User: The target is an N-acetyltransferase domain-containing protein. What is its site like?

Expert: It spans several strands and neighbouring helices and loops, mixing hydrophobic and polar side chains. All structures and binding effects discussed here are predicted rather than measured.

User: The target sequence is: MSEFYSRAATVADMPFIMGEFEDGARKGHFYEEILTSKGGKTFEKQTRLAIKTNEQGQYSGHYIYILLRRSDDKKAGLIWFCAELDPTGAPRLELRAVSIVKELRGKGYGSMLVSDMIDSNPSQPMMAKCYVKSSQMADMLKRRGFHLFDTSPKGTQMLFRDPK

The starting minibinder is: MPESFRDLAGNEGWRRLIELIREVLELLREAGRRLRARGYKIDVEEIFMEGNFSLSVQELEEFRDRAKEDPEIAEEFLREMSR

The two are predicted to dock like this:
Amino acid sequence: MSEFYSRAATVADMPFIMGEFEDGARKGHFYEEILTSKGGKTFEKQTRLAIKTNEQGQYSGHYIYILLRRSDDKKAGLIWFCAELDPTGAPRLELRAVSIVKELRGKGYGSMLVSDMIDSNPSQPMMAKCYVKSSQMADMLKRRGFHLFDTSPKGTQMLFRDPK
Amino acid sequence: MPESFRDLAGNEGWRRLIELIREVLELLREAGRRLRARGYKIDVEEIFMEGNFSLSVQELEEFRDRAKEDPEIAEEFLREMSR
């Protein structure tokens, strides 16, 4: 039984995606540069191209999935992960963002989405960057096998998860 | 139709992308050294630690190819990111 399902993002999802990222940025959970006029437009263009590339069956290096409520197909959230190099030069799957729409927050849905991603990639080395205001996310990730690798001068935590 | 978040590592597309990211990062680190030698405050590691860039494979390939031919490409990128 599943209250939600997920699918890969399409270009038609861009307004929802940007809305969630802008909300996260205003709250300190996501890259604040997207709130500037130039930064926002650049980020939107790059993200749209990545999604369009994936729609055409090619690897863009960025995977964005939309979480939908099964009862009415309303968009409930998103998860974004991508290929990256960690600070030691090793490849990792980065959990870049997870967002649940405001009216559904506080019910464990973000944690569930992250756990599904982790459980689907048990052999994949992972990483995440958590800004200062994302300490709850950092704590949740630590409970799921991530550990602190480094903290930046601004307080951003770099977390790693190594395969079993 | 996308399924699960499975088996992203180990396929040829993933390996090619990781190599491309390495090439771009090397070009950026070299540009950062040149800019620091000229007195700019450039910290490439900080830019990547604090930023979330969405460059696709195509954009990374274009950047790499242009930056190999013209050192200003990577330097301009770093100057813009280090405001």

Each candidate alters the current lead, initially this binder. Its loop residue N52 touches target Y31 and hydrogen-bonds to R96 and Y131. What does N52I do?

Expert: It is far inferior by the score, with no reliable binding pose. Isoleucine's side chain cannot hydrogen-bond, which probably matters here.

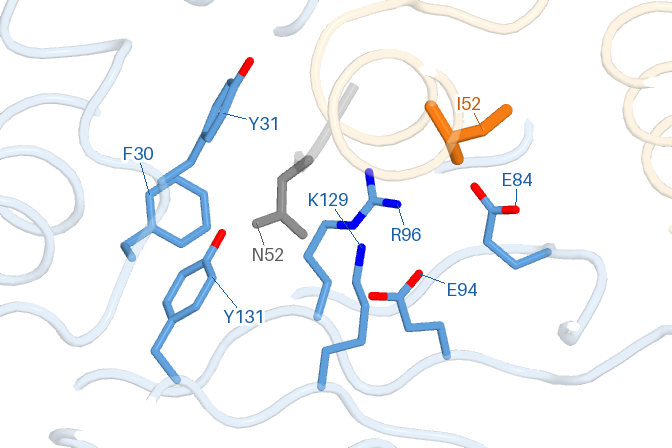
N52I is overlaid on the earlier pose, old side chain gray and new orange, with target residues including Y31, R96 and Y131 in blue. Here and below, any dashes link polar atoms that lie close in one sampled model; a bond that most other predictions lack is treated as absent in the text.

User: R22, in the binder's first helix, touches target L85 and hydrogen-bonds to G89's backbone. What about R22V?

Expert: By the score, it is inferior. Valine still meets target L85, so the missing hydrogen bond is the likely cost.

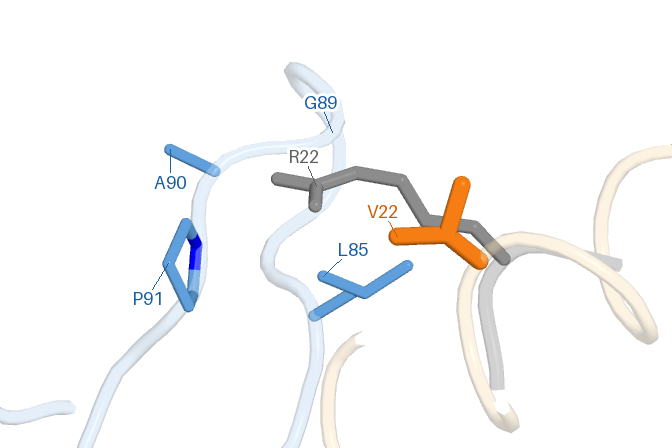
R22V is shown with target L85 and G89.

User: And N11F+I21L+G51L? Binder N11 grazes target Y59, I21 meets target L85, and G51's backbone bonds to target K129.

Expert: This candidate is far inferior and cannot be placed confidently. The loop may need glycine's flexibility, but no change is isolated.

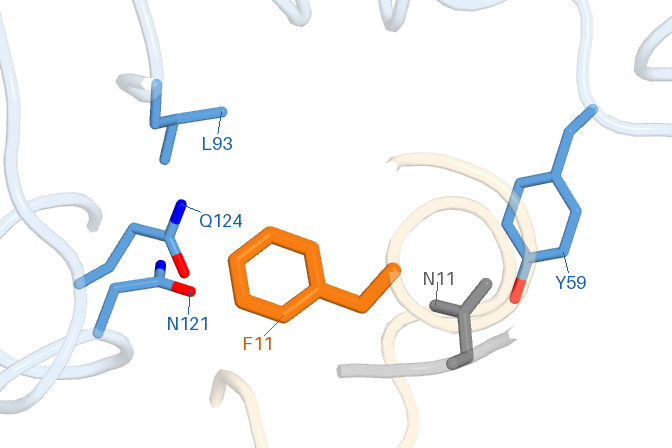
N11F is overlaid near target Y59, L93 and Q124.

User: E50, in the second helix, hydrogen-bonds to target Y131, S152 and T156. How does E50P fare?

Expert: It scores as far inferior, leaving the pose uncertain. Proline removes the carboxylate and may distort the helix.

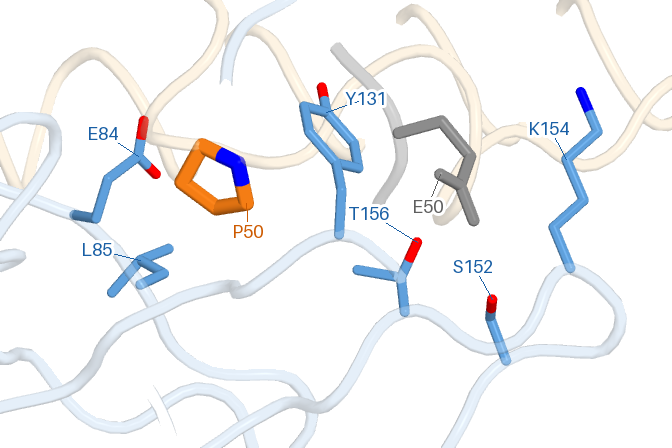
E50P is overlaid near target Y131, S152 and T156.

User: Loop residue S54 rests against target Q46 and W80. What about S54P?

Expert: The score is about level, so serine stays. Proline adds contacts with target F43, T47 and H62, without evident benefit.

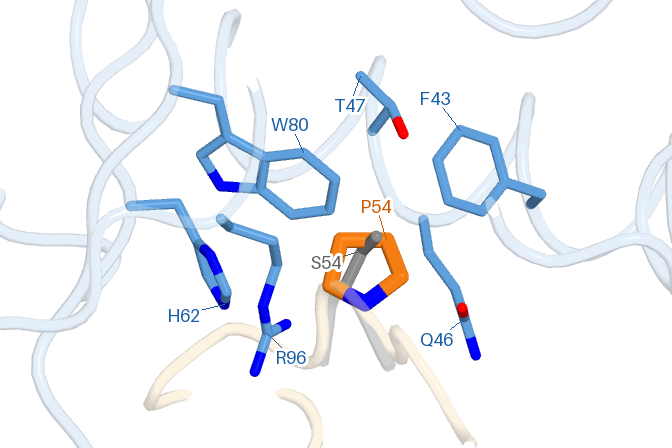
S54P appears among target F43, Q46, H62 and W80.

User: What if N52F replaces the amide that bonds to target R96 and Y131?

Expert: The result is far inferior, without a dependable pose. Like isoleucine, phenylalanine presumably suits these polar partners poorly.

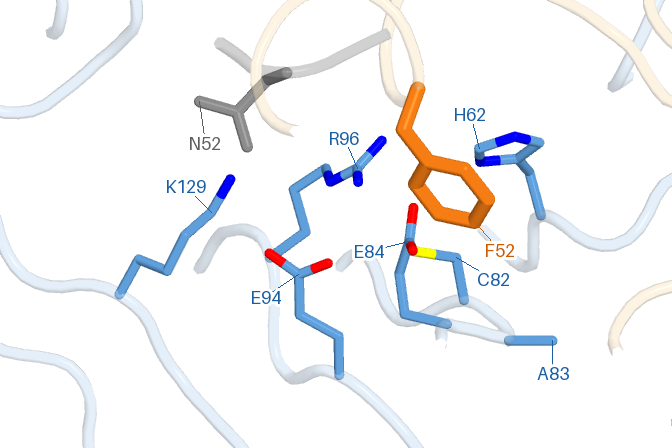
N52F is overlaid near target E94, R96 and K129.

User: Consider P2M+M49N+E50Y. Binder P2 touches target Y65, M49 lies against target S152, T156 and M158, and E50 bonds to target Y131, S152 and T156.

Expert: This candidate is superior by the score and becomes the current lead. M2 meets target S6, while N49 touches target P87 and bonds through its backbone to K129. Binder Y50 hydrogen-bonds to target D150 and covers the old methionine's patch. A ring tipped with a hydroxyl may suit that partly polar surface, though the changes share the credit.

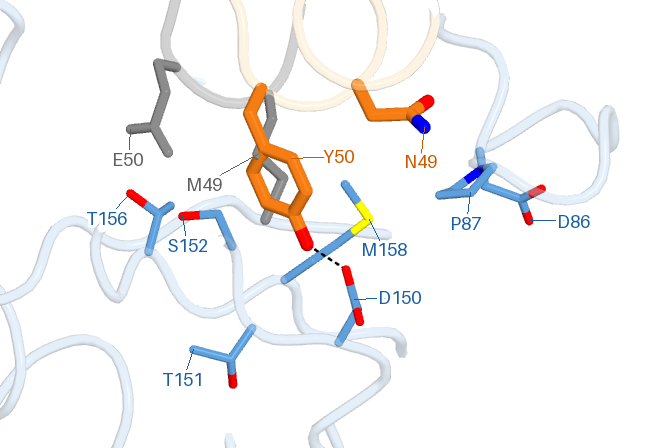
E50Y and M49N are shown with target P87, D150 and M158.

User: S54 now only brushes target Q46, H62 and R96. What does S54P do here?

Expert: Here it is far inferior, with no trustworthy pose. The loop may now need a shape that proline forbids, so earlier tolerance need not carry over.

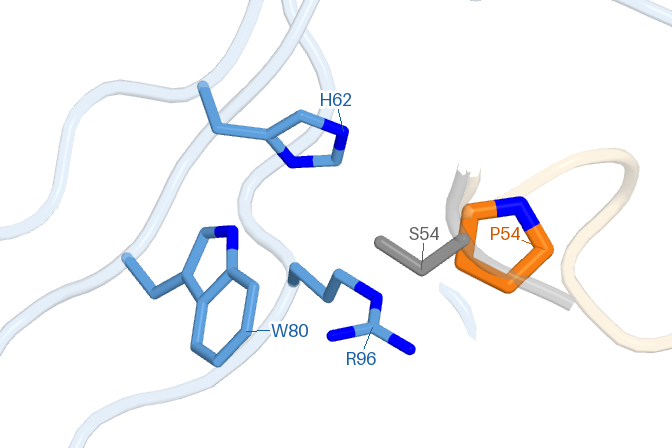
S54P is overlaid near target H62, W80 and R96.

User: And N52I on this lead, where N52 touches target Y31 and bonds to Y131?

Expert: It is inferior by the score. Isoleucine keeps the target Y31 contact but loses the bond, again suggesting that the amide matters.

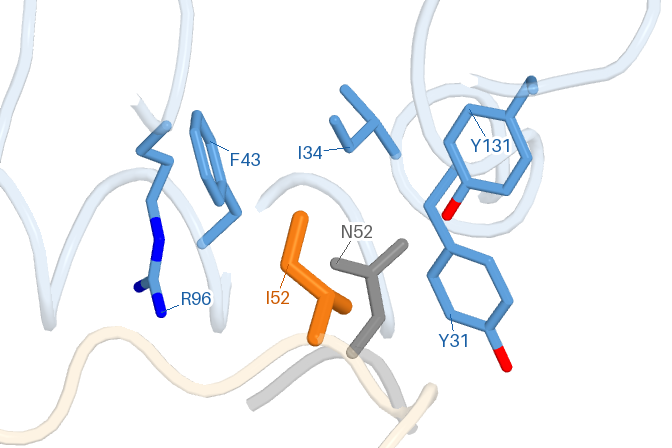
N52I sits beside target Y31, R96 and Y131.

User: N49 contacts target P87 and K129. What about the reversal N49M?

Expert: The score rates it far inferior. Methionine keeps both contacts and adds target M158, so contacts do not explain the drop. Still, asparagine is favored here alongside binder Y50.

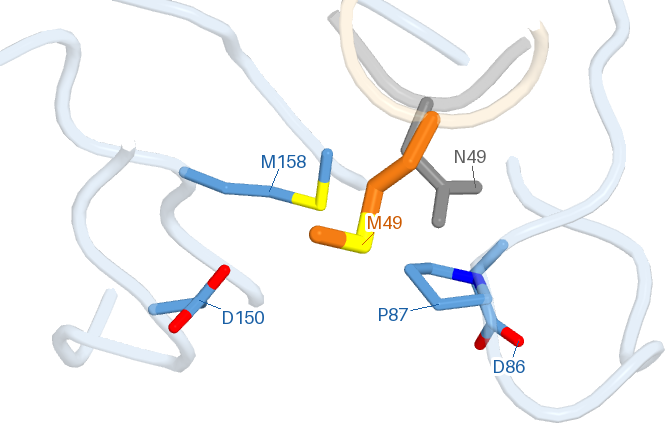
N49M is shown with target P87 and M158.

User: How about I21G+R22Y+E46P? I21 and R22 touch target L85, R22 also bonds to target G89, and E46 meets target P153.

Expert: That combination is far inferior, and its placement is unresolved. Glycine and proline could each destabilize a helix, though their effects cannot be separated from losing the arginine.

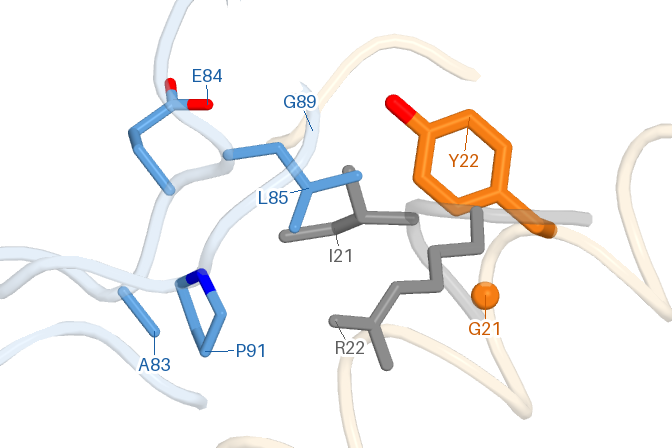
R22Y and I21G appear near target L85 and G89.

User: What does S54T make of serine's light contact with target Q46, H62 and R96?

Expert: It roughly ties, and the current lead stands. Threonine bonds through its backbone to target Q46 and touches W80, but contacts lost elsewhere may offset that.

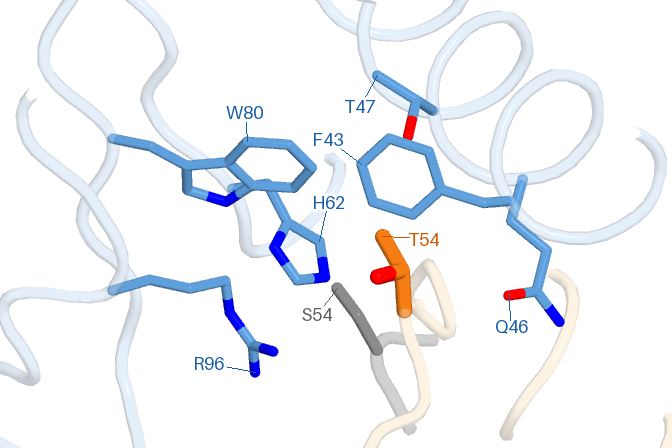
S54T is shown with target Q46 and W80.

User: And W14Y+E46M+N49V? W14, in the first helix, covers target A83, P91, R92 and L93; E46 touches target P153, and N49 target P87 and K129.

Expert: By the score, it is far inferior. M46 and V49 preserve their positions' contacts, whereas Y14 retains only target A83. The smaller ring or the loss of asparagine could be responsible.

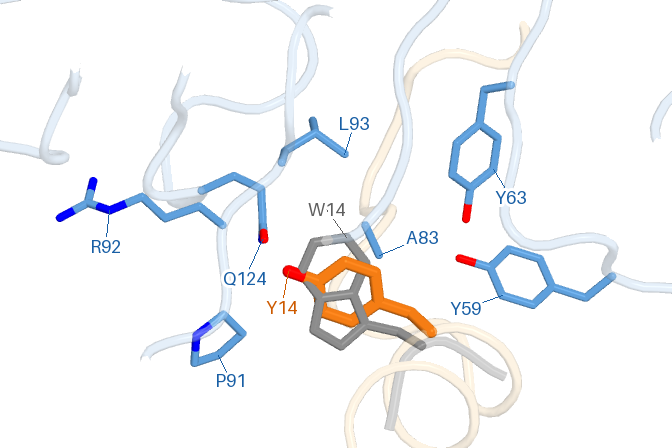
W14Y appears with target A83, P91, R92 and L93.

User: What about N52F+L55S+V57I? N52 bonds to target Y131, while the backbones of L55 and V57 bond to target H62 and S60.

Expert: This one is far inferior and lacks a credible pose. That fits the earlier N52F result, although the other changes may contribute.

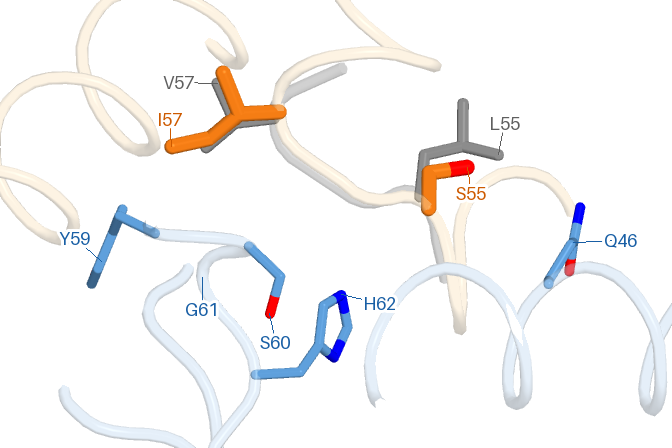
V57I and L55S are overlaid near target Y59, S60 and H62.

User: V57, in the third helix, touches target Y59 and pairs backbones with S60. How does V57Y compare?

Expert: The score is essentially unchanged, so valine stays. Tyrosine preserves the backbone pairing, which may matter more than side-chain size.

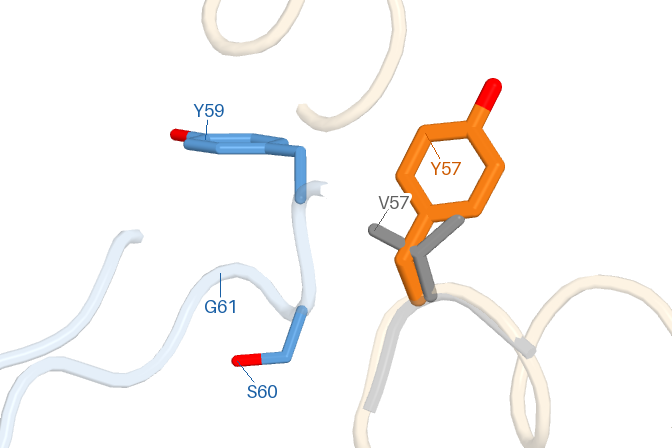
V57Y lies beside target Y59 and S60.

User: Consider G13A+N49E+S54P. G13 skims target Y59, N49 contacts target P87 and K129, and S54 brushes target Q46, H62 and R96.

Expert: It comes out far inferior, with no convincing placement. S54P alone does likewise on this lead, so little follows about the others.

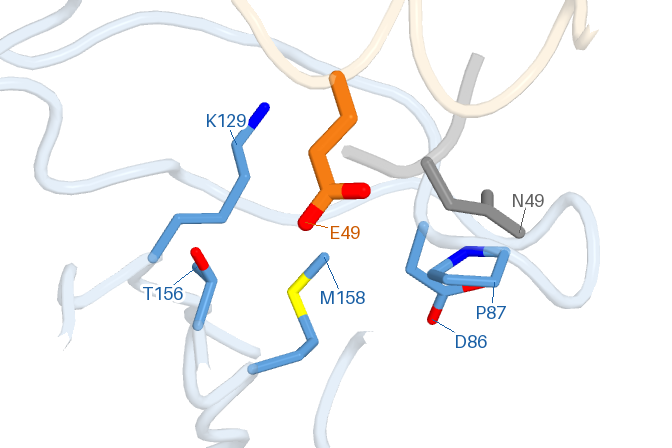
N49E is shown near target D86, P87 and K129.

User: And S4R+F5P+W14F? In the N-terminal loop, S4 grazes target Y65 and F5 meets target Y65, F81 and M117; W14 covers the patch around target A83.

Expert: It is about even by the score and is not carried forward. R4 forms a salt bridge with target D116, and P5 touches target Y63, Y65, F81 and L93. Binder F14 loses target R92 and L93, so gains and losses may cancel.

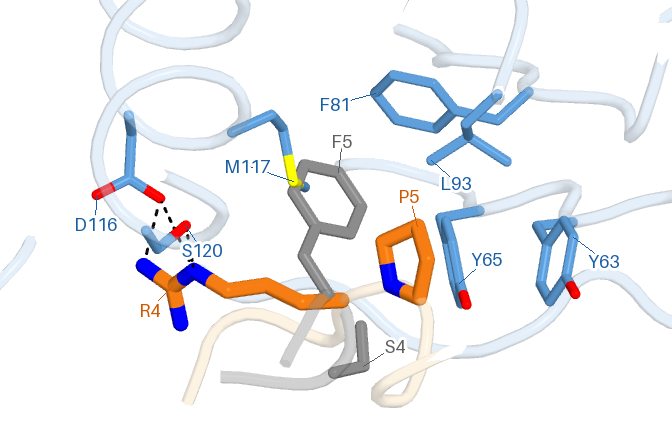
F5P and S4R appear near target Y65, F81 and D116, with the old binder overlaid on the new pose.

User: L17, in the first helix, touches target Y59, G61 and A83. What does L17A do?

Expert: It is superior by the score and becomes the current lead. Alanine touches only target Y59, so the contacts offer no clear explanation. A smaller side chain might let the helix settle more comfortably.

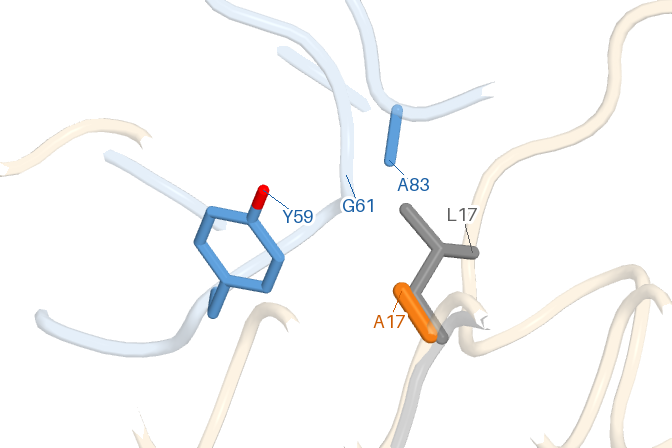
L17A is shown with target Y59, G61 and A83.

User: Which design is best overall?

Expert: The one carrying P2M+L17A+M49N+E50Y, which is far superior to the start by the score and has a confidently predicted interface.

Its sequence is: MMESFRDLAGNEGWRRAIELIREVLELLREAGRRLRARGYKIDVEEIFNYGNFSLSVQELEEFRDRAKEDPEIAEEFLREMSR

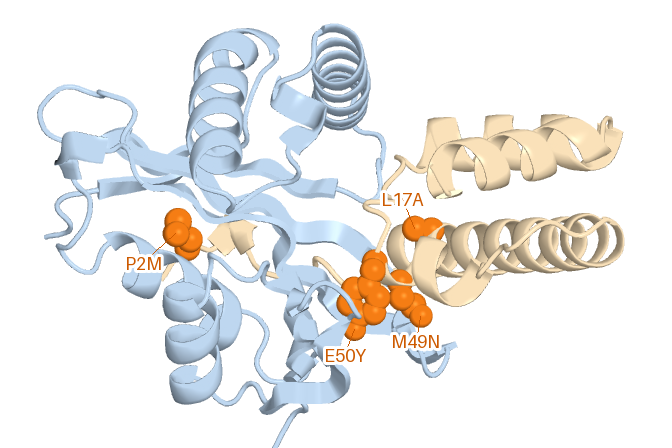
The whole final complex shows the target pale blue, the binder pale orange and the changed side chains as orange spheres.

User: What does this target want from a binder?

Expert: The predictions favor hydrophobic cover over the target's strands: binder F5 on target Y65 and F81, W14 on target A83 and L93, and I21 on target L85, though none is tested alone. Nearby, they prefer small alanine at binder position 17 and an arginine at 22 that reaches target G89's backbone.

At the more polar patch, they favor asparagine at binder positions 49 and 52, the latter bonding to target Y131, with Y50 reaching target D150. Binder positions 55 and 57 supply backbone hydrogen bonds, 57 tolerates tyrosine, and 54 accepts serine or threonine.

They disfavor hydrophobic replacements for binder N52, methionine at 49 beside Y50, proline at 50, and proline at 54 once P2M+M49N+E50Y is present. Extra contacts alone do not ensure better predicted binding.